The target was the damage-inducible protein DinB from Bacillales.

Target sequence: MLTLFRYNWQVREEWFDWCEGVPDEDFTRERIGGVGSFLRTLWYIVDSEYSWIRATVEEPDVQLPFERYQTLSQVRALSNTCHHEICPVIEQWTPDMDSKKVHASWRPGETFSSEQVFRHVIAHEIHHMGQLSIWARDIGREPVSANLLDRSLG

Starting binder: SFFYEPDFFAYDDPEYQRLEKEFFQYIERLVDELAENEDNLDPAEVARIFAALDDLTDQQAAVIQAQ

Predicted starting complex, target first:
């Protein structure tokens, strides 16, 4: 699990770097698929990871309303702040925690295992990074490389 | 063992939806491979999965561009 989180975090930083070369009009433009724009997608990746990982350690949900994060630098700063808080939770994870029950206030009445939540968060980001790649090609730019095997993740 | 279910109908185009479902299936295979086989990783299988993910995003972009 930790390997795929480190993959996602590295690729996310590369997407942030990549987006610095995107004109503001293209970055915020409403597009076909996903959650509608580069900006909103990067915010959604950060918000979803933060909310779910906090739920695994029984911390209350914190609202990160999209309207407060309307620029690349604002979303990137949010990503860095959230990462510093949740990274230790993931790095200190052990296999005996896989069965720990998770309840999320936005999913009332549902119970998940910590393993299910980690798998969800990993898959959620990879799926939305795929959407960024689709839009990168649509505007004629080379997407961030998705290759895992050429990366230093350690 | 995933509860993540992407909205396969967010864009009402059958080819795009088919490609998106296939993309998610490769994500599931990737997570299973790395979660279950981290110490015995098959580099060729991982490389095939990522190549498929990359190709699927290229095809999805082509569907959008044909609009």
């Amino acid at each position: 699990m930790l390997t795929l989180f480190r993959y996602n975090w590295q690729v996310r930083e590369e997407w942030f770097d990549w987006c610095e070369g995107v004109p503001d009009e293209d970055f915020t433009r409403e597009r076909i698929g996903g959650v509608g724009s580069f900006l909103r997608t990067l915010w959604y990746i950060v918000d979803s990871e933060y909310s779910w990982i906090r739920a695994t350690v029984e911390e209350p949900d914190v609202q990160l309303p999209f309207e407060r994060y309307q620029t690349l630098s604002q979303v990137r700063a949010l990503s860095n702040t959230c990462h510093h808080e949740i990274c230790p939770v993931i790095e200190q994870w052990t296999p005996d925690m896989d069965s720990k029950k998770v309840h999320a206030s936005w999913r009332p009445g549902e119970t998940f295992s910590s393993e299910q939540v980690f798998r969800h968060v990993i898959a959620h980001e990879i799926h939305h990074m795929g959407q960024l790649s689709i839009w990168a090609r649509d505007i004629g730019r080379e997407p961030v490389s998705a290759n895992l095997l050429d990366r230093s993740l350690g | 063992s995933f509860f993540y279910e992407p909205d396969f109908f967010a864009y009402d185009d059958p080819e795009y939806q088919r490609l998106e479902k296939e993309f998610f299936q490769y994500i599931e295979r990737l997570v299973d491979e790395l979660a279950e086989n981290e110490d015995n990783l098959d580099p060729a299988e991982v490389a095939r999965i990522f190549a498929a993910l990359d190709d699927l995003t290229d095809q999805q972009a082509a569907v959008i561009q044909a609009q």

All structures and changes in binding described here were predicted by computation, not measured.

## Candidate 1: F8M

For the F8M variant, binding to the target probably deteriorated. Loop residue F8 had no stable partner, and methionine only grazed target G34. The cost may have been indirect, since binder F2, F3 and V31 lost their packing on target R119, W52 and L4, respectively. The starting binder remained the current lead.

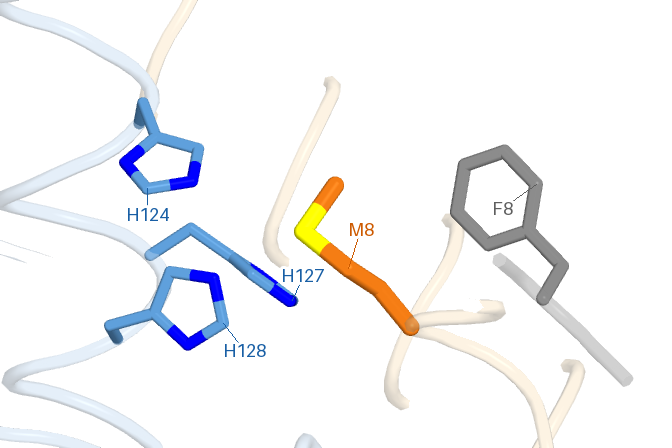
F8M near target H124, H127 and H128, with the old binder overlaid on the new pose (old side chain gray, new orange, target blue). Here and below, any dashes link polar atoms that lie close in one sampled model; the text counts only contacts that most of the models share.

## Candidate 2: Y4Q/V31A/Q65R

According to the model, Y4Q/V31A/Q65R likely diminished binding greatly. Loop residue Y4 had packed against target H120, H124 and H127, whereas glutamine only brushed target R107. In helix 1, A31 kept target R119 but lost L4, and in helix 2, R65 had no steady partner. Lost packing plausibly mattered, but no change was isolated.

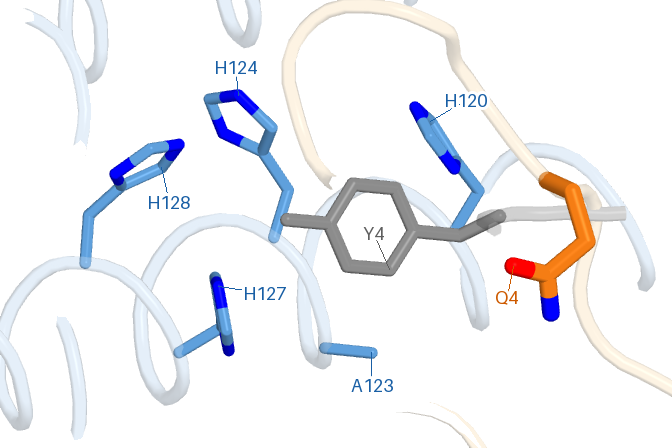
Y4Q beside target H120, H124 and H127.

## Candidate 3: L34V

L34V may have made the binder more potent than the current lead. Both side chains rested on target L4 from helix 1, so local contacts did not explain the gain. Farther away, binder E5 gained hydrogen bonds to target Y44 and H120, which perhaps contributed. L34V was carried forward.

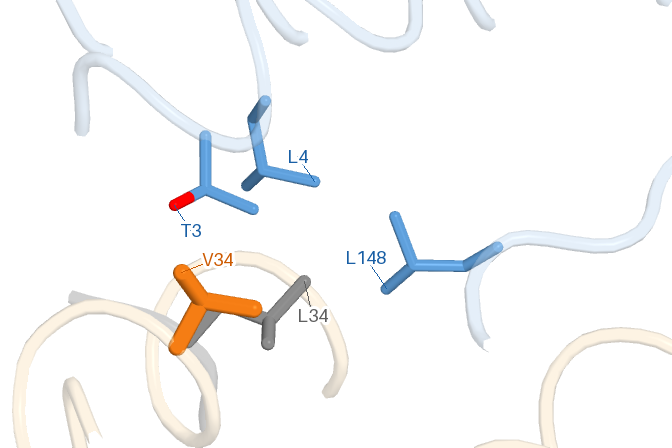
L34V beside target T3, L4 and L148.

## Candidate 4: L30F

With L30F, binding probably stayed about the same. The larger helix 1 side chain kept target L4 and also reached Y7, I126 and L148. Binder E5 and D7 lost contacts with target Y44 and V35, respectively, possibly offsetting that extra packing. The change was not kept.

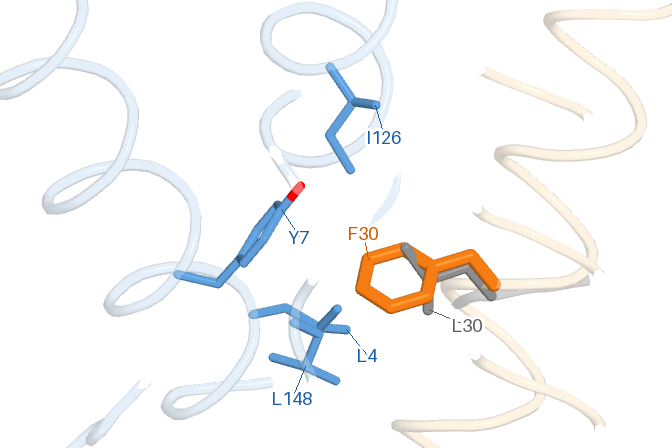
L30F among target L4, Y7, I126 and L148.

## Candidate 5: E5D/F23Y/L53M

The model suggested that E5D/F23Y/L53M had little effect on binding. The shorter D5 lost the loop's hydrogen bonds to target Y44 and H120. In helix 1, Y23 kept target G130 but lost H127, while M53 in helix 2 merely skimmed target I126. None was retained.

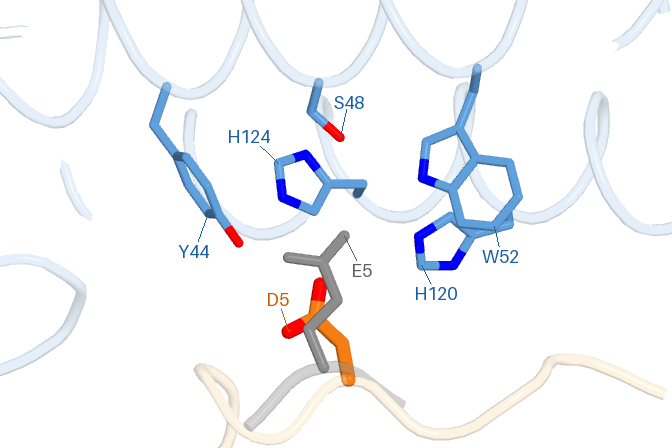
E5D near target Y44, H120 and H124.

## Candidate 6: F2Y/Y4P/V34L

F2Y/Y4P/V34L may have left the binder far less potent than the current lead. The pose shifted, position 2 left target R119 and A123, and binder F3 lost target Q116 and V117. Proline restricts the backbone and may have distorted the loop, but the candidate also reversed the favorable L34V.

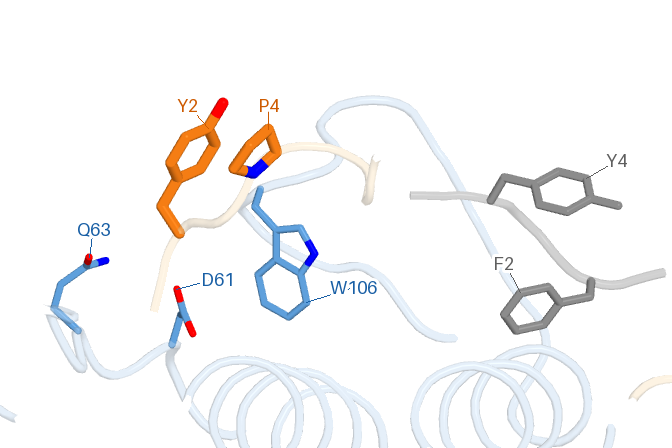
F2Y/Y4P near target D61, Q63 and W106, with the old binder overlaid on the new pose.

## Candidate 7: F24N/A35E/D58V

For F24N/A35E/D58V, binding probably weakened. In helix 1, N24 gave up the aromatic packing on target H127, while E35 hydrogen-bonded to the backbone of target M1. In helix 2, D58V traded a salt bridge with target R137 for packing on I134. The pose also moved, leaving the cause uncertain.

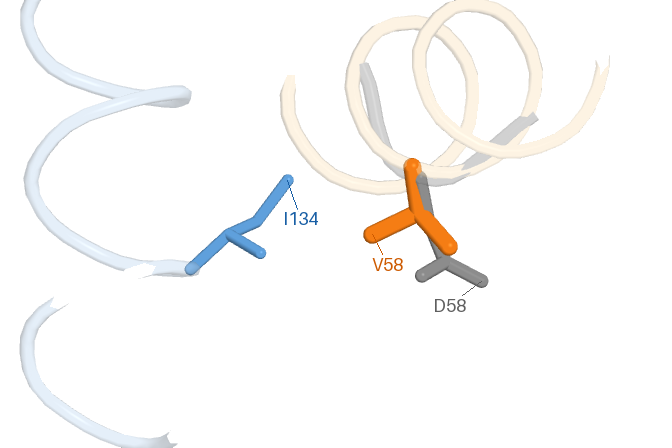
D58V beside target I134, with the old binder overlaid on the new pose.

## Candidate 8: Q65R

By the model's account, Q65R likely made no real difference to binding. Near the end of helix 2, both side chains only brushed target R137 and D138, so the added charge formed no salt bridge. The current lead kept Q65.

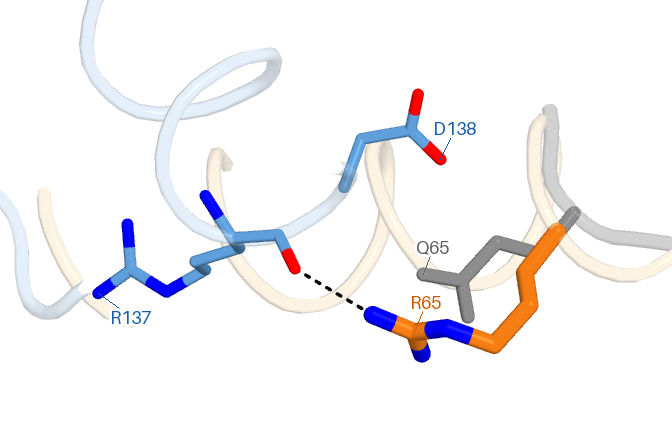
Q65R near target R137 and D138.

## Candidate 9: D7V/L30Y/V34F

D7V/L30Y/V34F may have left the binder about as potent as the current lead. Loop residue V7 packed on target G34 as well as V35. Binder Y30 and F34 both kept target L4, and Y30 added target I126, but binder V31 lost its hold on target L4. These changes were set aside.

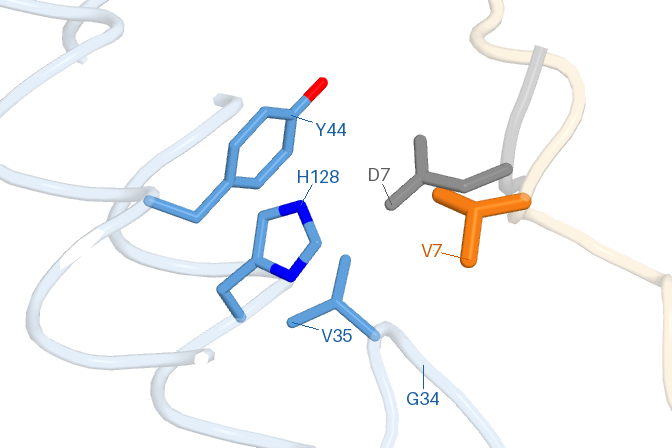
D7V beside target G34, V35, Y44 and H128.

## Candidate 10: F3V/E20S/V34I

With F3V/E20S/V34I, binding probably declined. V3 stayed against target W52, F112, Q116 and H120 but no longer reached V117. In helix 1, S20 lost target H127, while I34 kept target L4. Valine may have filled the aromatic patch less well than phenylalanine, although its effect was not isolated.

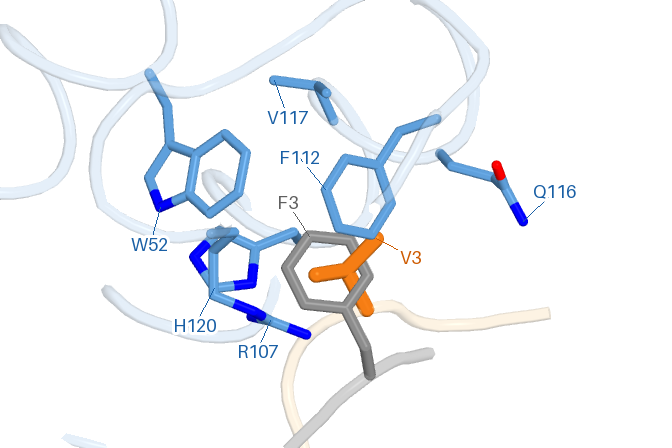
F3V among target W52, F112, Q116, V117 and H120.

## Candidate 11: E5D

The model indicated that E5D alone likely left binding much as it was. Aspartate still packed on target H120 but lacked glutamate's hydrogen bonds to target Y44 and H120. Those bonds therefore seemed dispensable, weakening them as an explanation for L34V. E5 stayed.

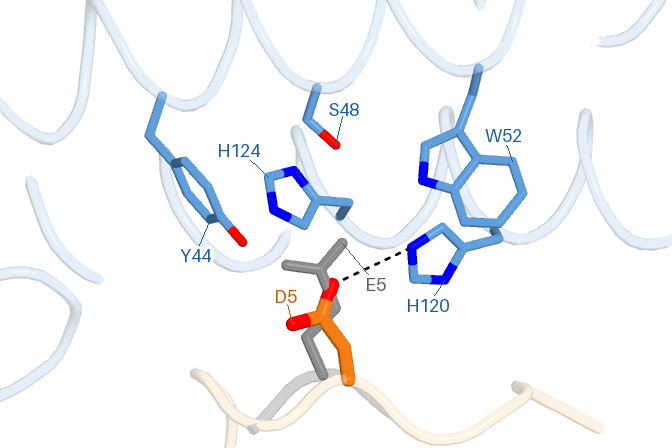
E5D beside target Y44, W52, H120 and H124.

## Candidate 12: V31A

V31A may have rendered the binder far less potent than the current lead. Valine had spanned target L4 and R119, whereas alanine scarcely reached R119. Binder F3 also lost target W52. Nonpolar bulk here appeared to seat helix 1, and its removal could account for much of candidate 2's decline.

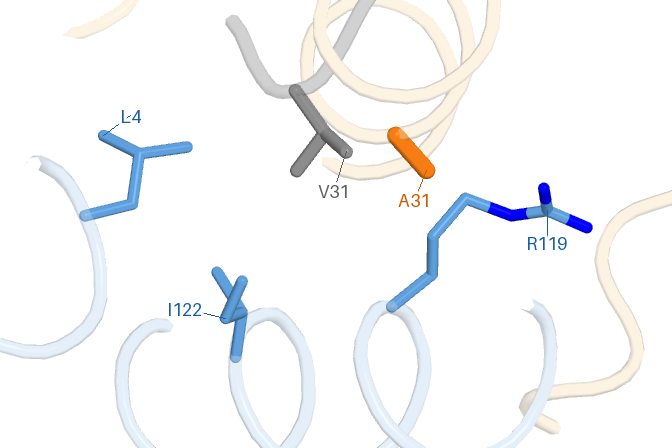
V31A near target L4, R119 and I122.

## Candidate 13: F2Y/T57E/A61L

For F2Y/T57E/A61L, binding probably improved. Y2 preserved the loop's packing on target R119 and A123 and added a hydrogen bond to R119. In helix 2, E57 replaced threonine's hydrogen bond to target R137 with a salt bridge, and L61 extended its packing beyond target I134 and R137 to D138. Any of these could have helped, and all were carried forward.

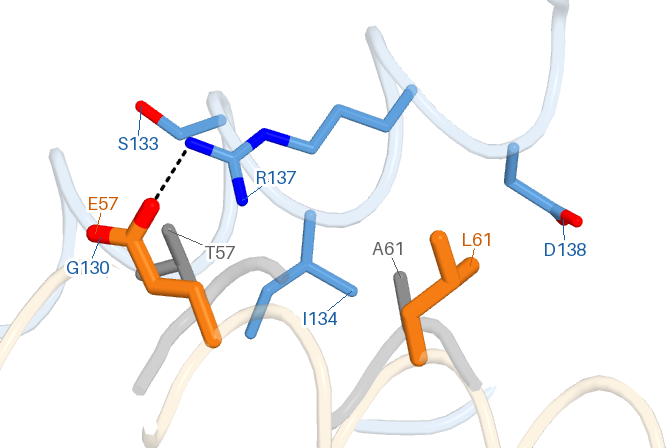
T57E/A61L beside target I134, R137 and D138.

## Candidate 14: E57Y

According to the model, E57Y likely reduced binding. Tyrosine covered target G130, S133, I134 and R137 but could not form glutamate's salt bridge. Charge pairing with that arginine seemed more valuable than broader packing.

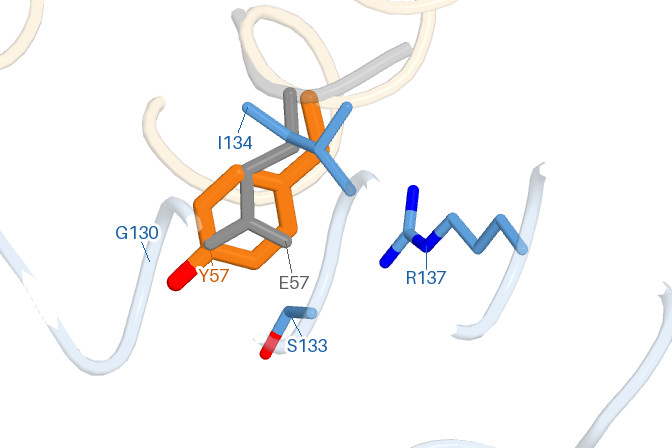
E57Y against target G130, S133, I134 and R137.

## Candidate 15: E5I/F8N/E57Y

E5I/F8N/E57Y may have made the binder much less potent than the current lead. I5 packed on target W52, F112 and H120 but forfeited a salt bridge to R107. Binder F8 had by now settled on target H124 and H127, contacts that asparagine lost. These loop changes plausibly compounded the cost of E57Y.

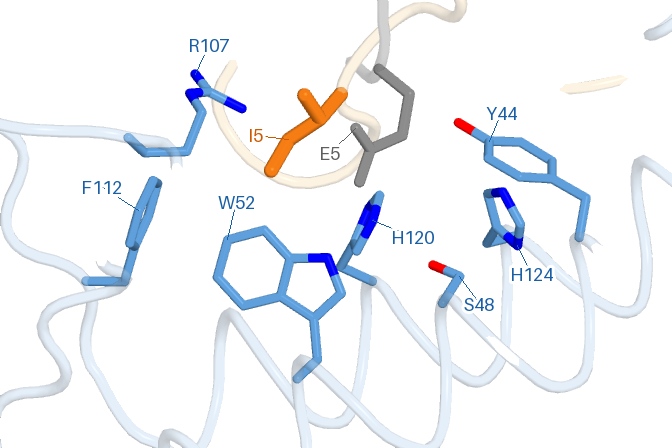
E5I among target W52, R107, F112 and H120.

## Candidate 16: F3N/E20L/V31I

With F3N/E20L/V31I, binding probably deteriorated. Polar N3 left the target's W52/F112 patch, and the pose shifted. Position 20 remained marginal, while I31 added target I122 and A123. Losing the phenylalanine was the likeliest cause, though isoleucine's own effect remained unknown.

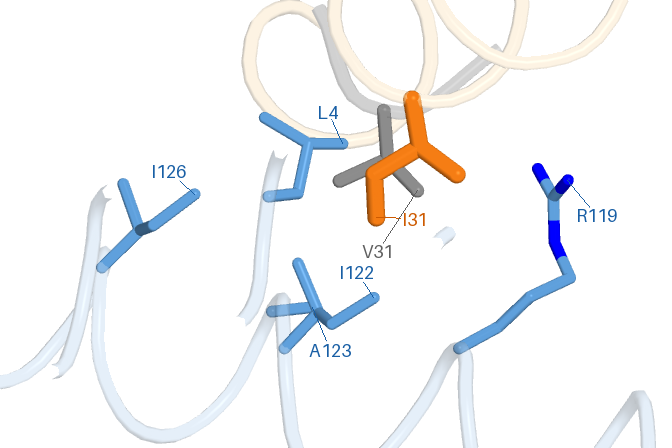
V31I beside target L4, R119, I122 and A123.

## Candidate 17: Y2W/I27R/L61H

The model suggested that Y2W/I27R/L61H sharply diminished binding. W2 lost tyrosine's contacts with target R119 and A123. In helix 1, R27 hydrogen-bonded to target H127 but lost A123, and binder H61 hydrogen-bonded to target D138. The new bonds apparently could not offset the lost packing or a charge beside nonpolar target I126.

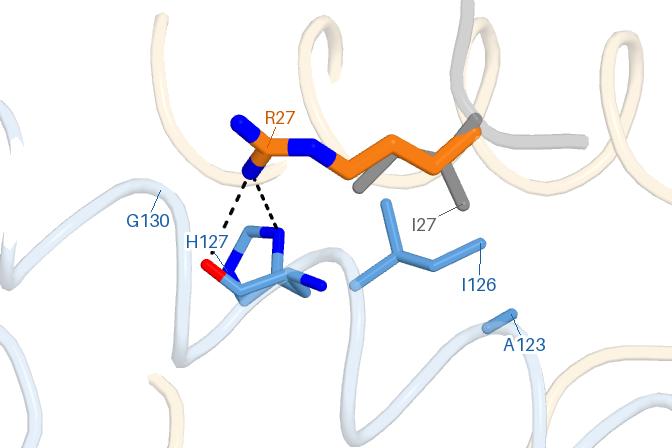
I27R near target A123, I126, H127 and G130.

## Candidate 18: I27V

I27V may have left potency level with the current lead. Valine lost target H127 but kept A123 and I126, suggesting that these nonpolar contacts sufficed. I27 was retained.

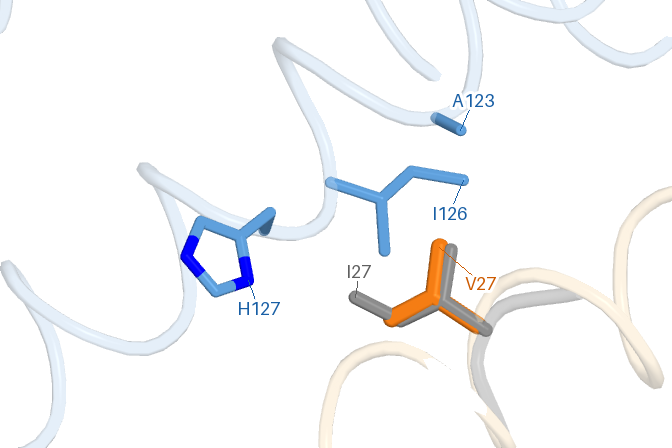
I27V beside target A123, I126 and H127.

## What the predictions favored

The best design was candidate 13, carrying F2Y/L34V/T57E/A61L. It was predicted to bind far better than the starting binder, with a confidently modelled interface.

Final binder: SYFYEPDFFAYDDPEYQRLEKEFFQYIERLVDEVAENEDNLDPAEVARIFAALDDLEDQQLAVIQAQ

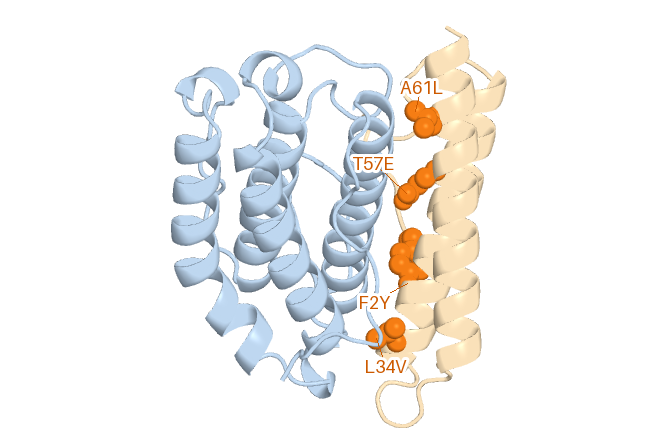
The final complex, with the target pale blue, the binder pale orange and the F2Y/L34V/T57E/A61L side chains as orange spheres.

In the binder's opening loop, the predictions favored aromatic residues: Y2 on target R119 and A123, F3 on target W52, F112 and H120, and F8 on target H124 and H127. The evidence for positions 2 and 3 came only from combined changes.

Along helix 1, they favored branched nonpolar side chains, most clearly V31 against target L4 and R119. Valine was preferred to leucine at position 34, and isoleucine or valine served at 27. Extra bulk at 30 brought no evident gain.

On helix 2, the favored design surrounded target R137 with the binder's acidic D54, E57 and D58, while L61 packed on target I134.

The predictions argued most directly against alanine at 31, tyrosine at 57 and methionine at 8. Combined changes also cast doubt on small or polar residues at 3, tryptophan at 2, proline at 4, arginine at 27 and loss of the acid at 58.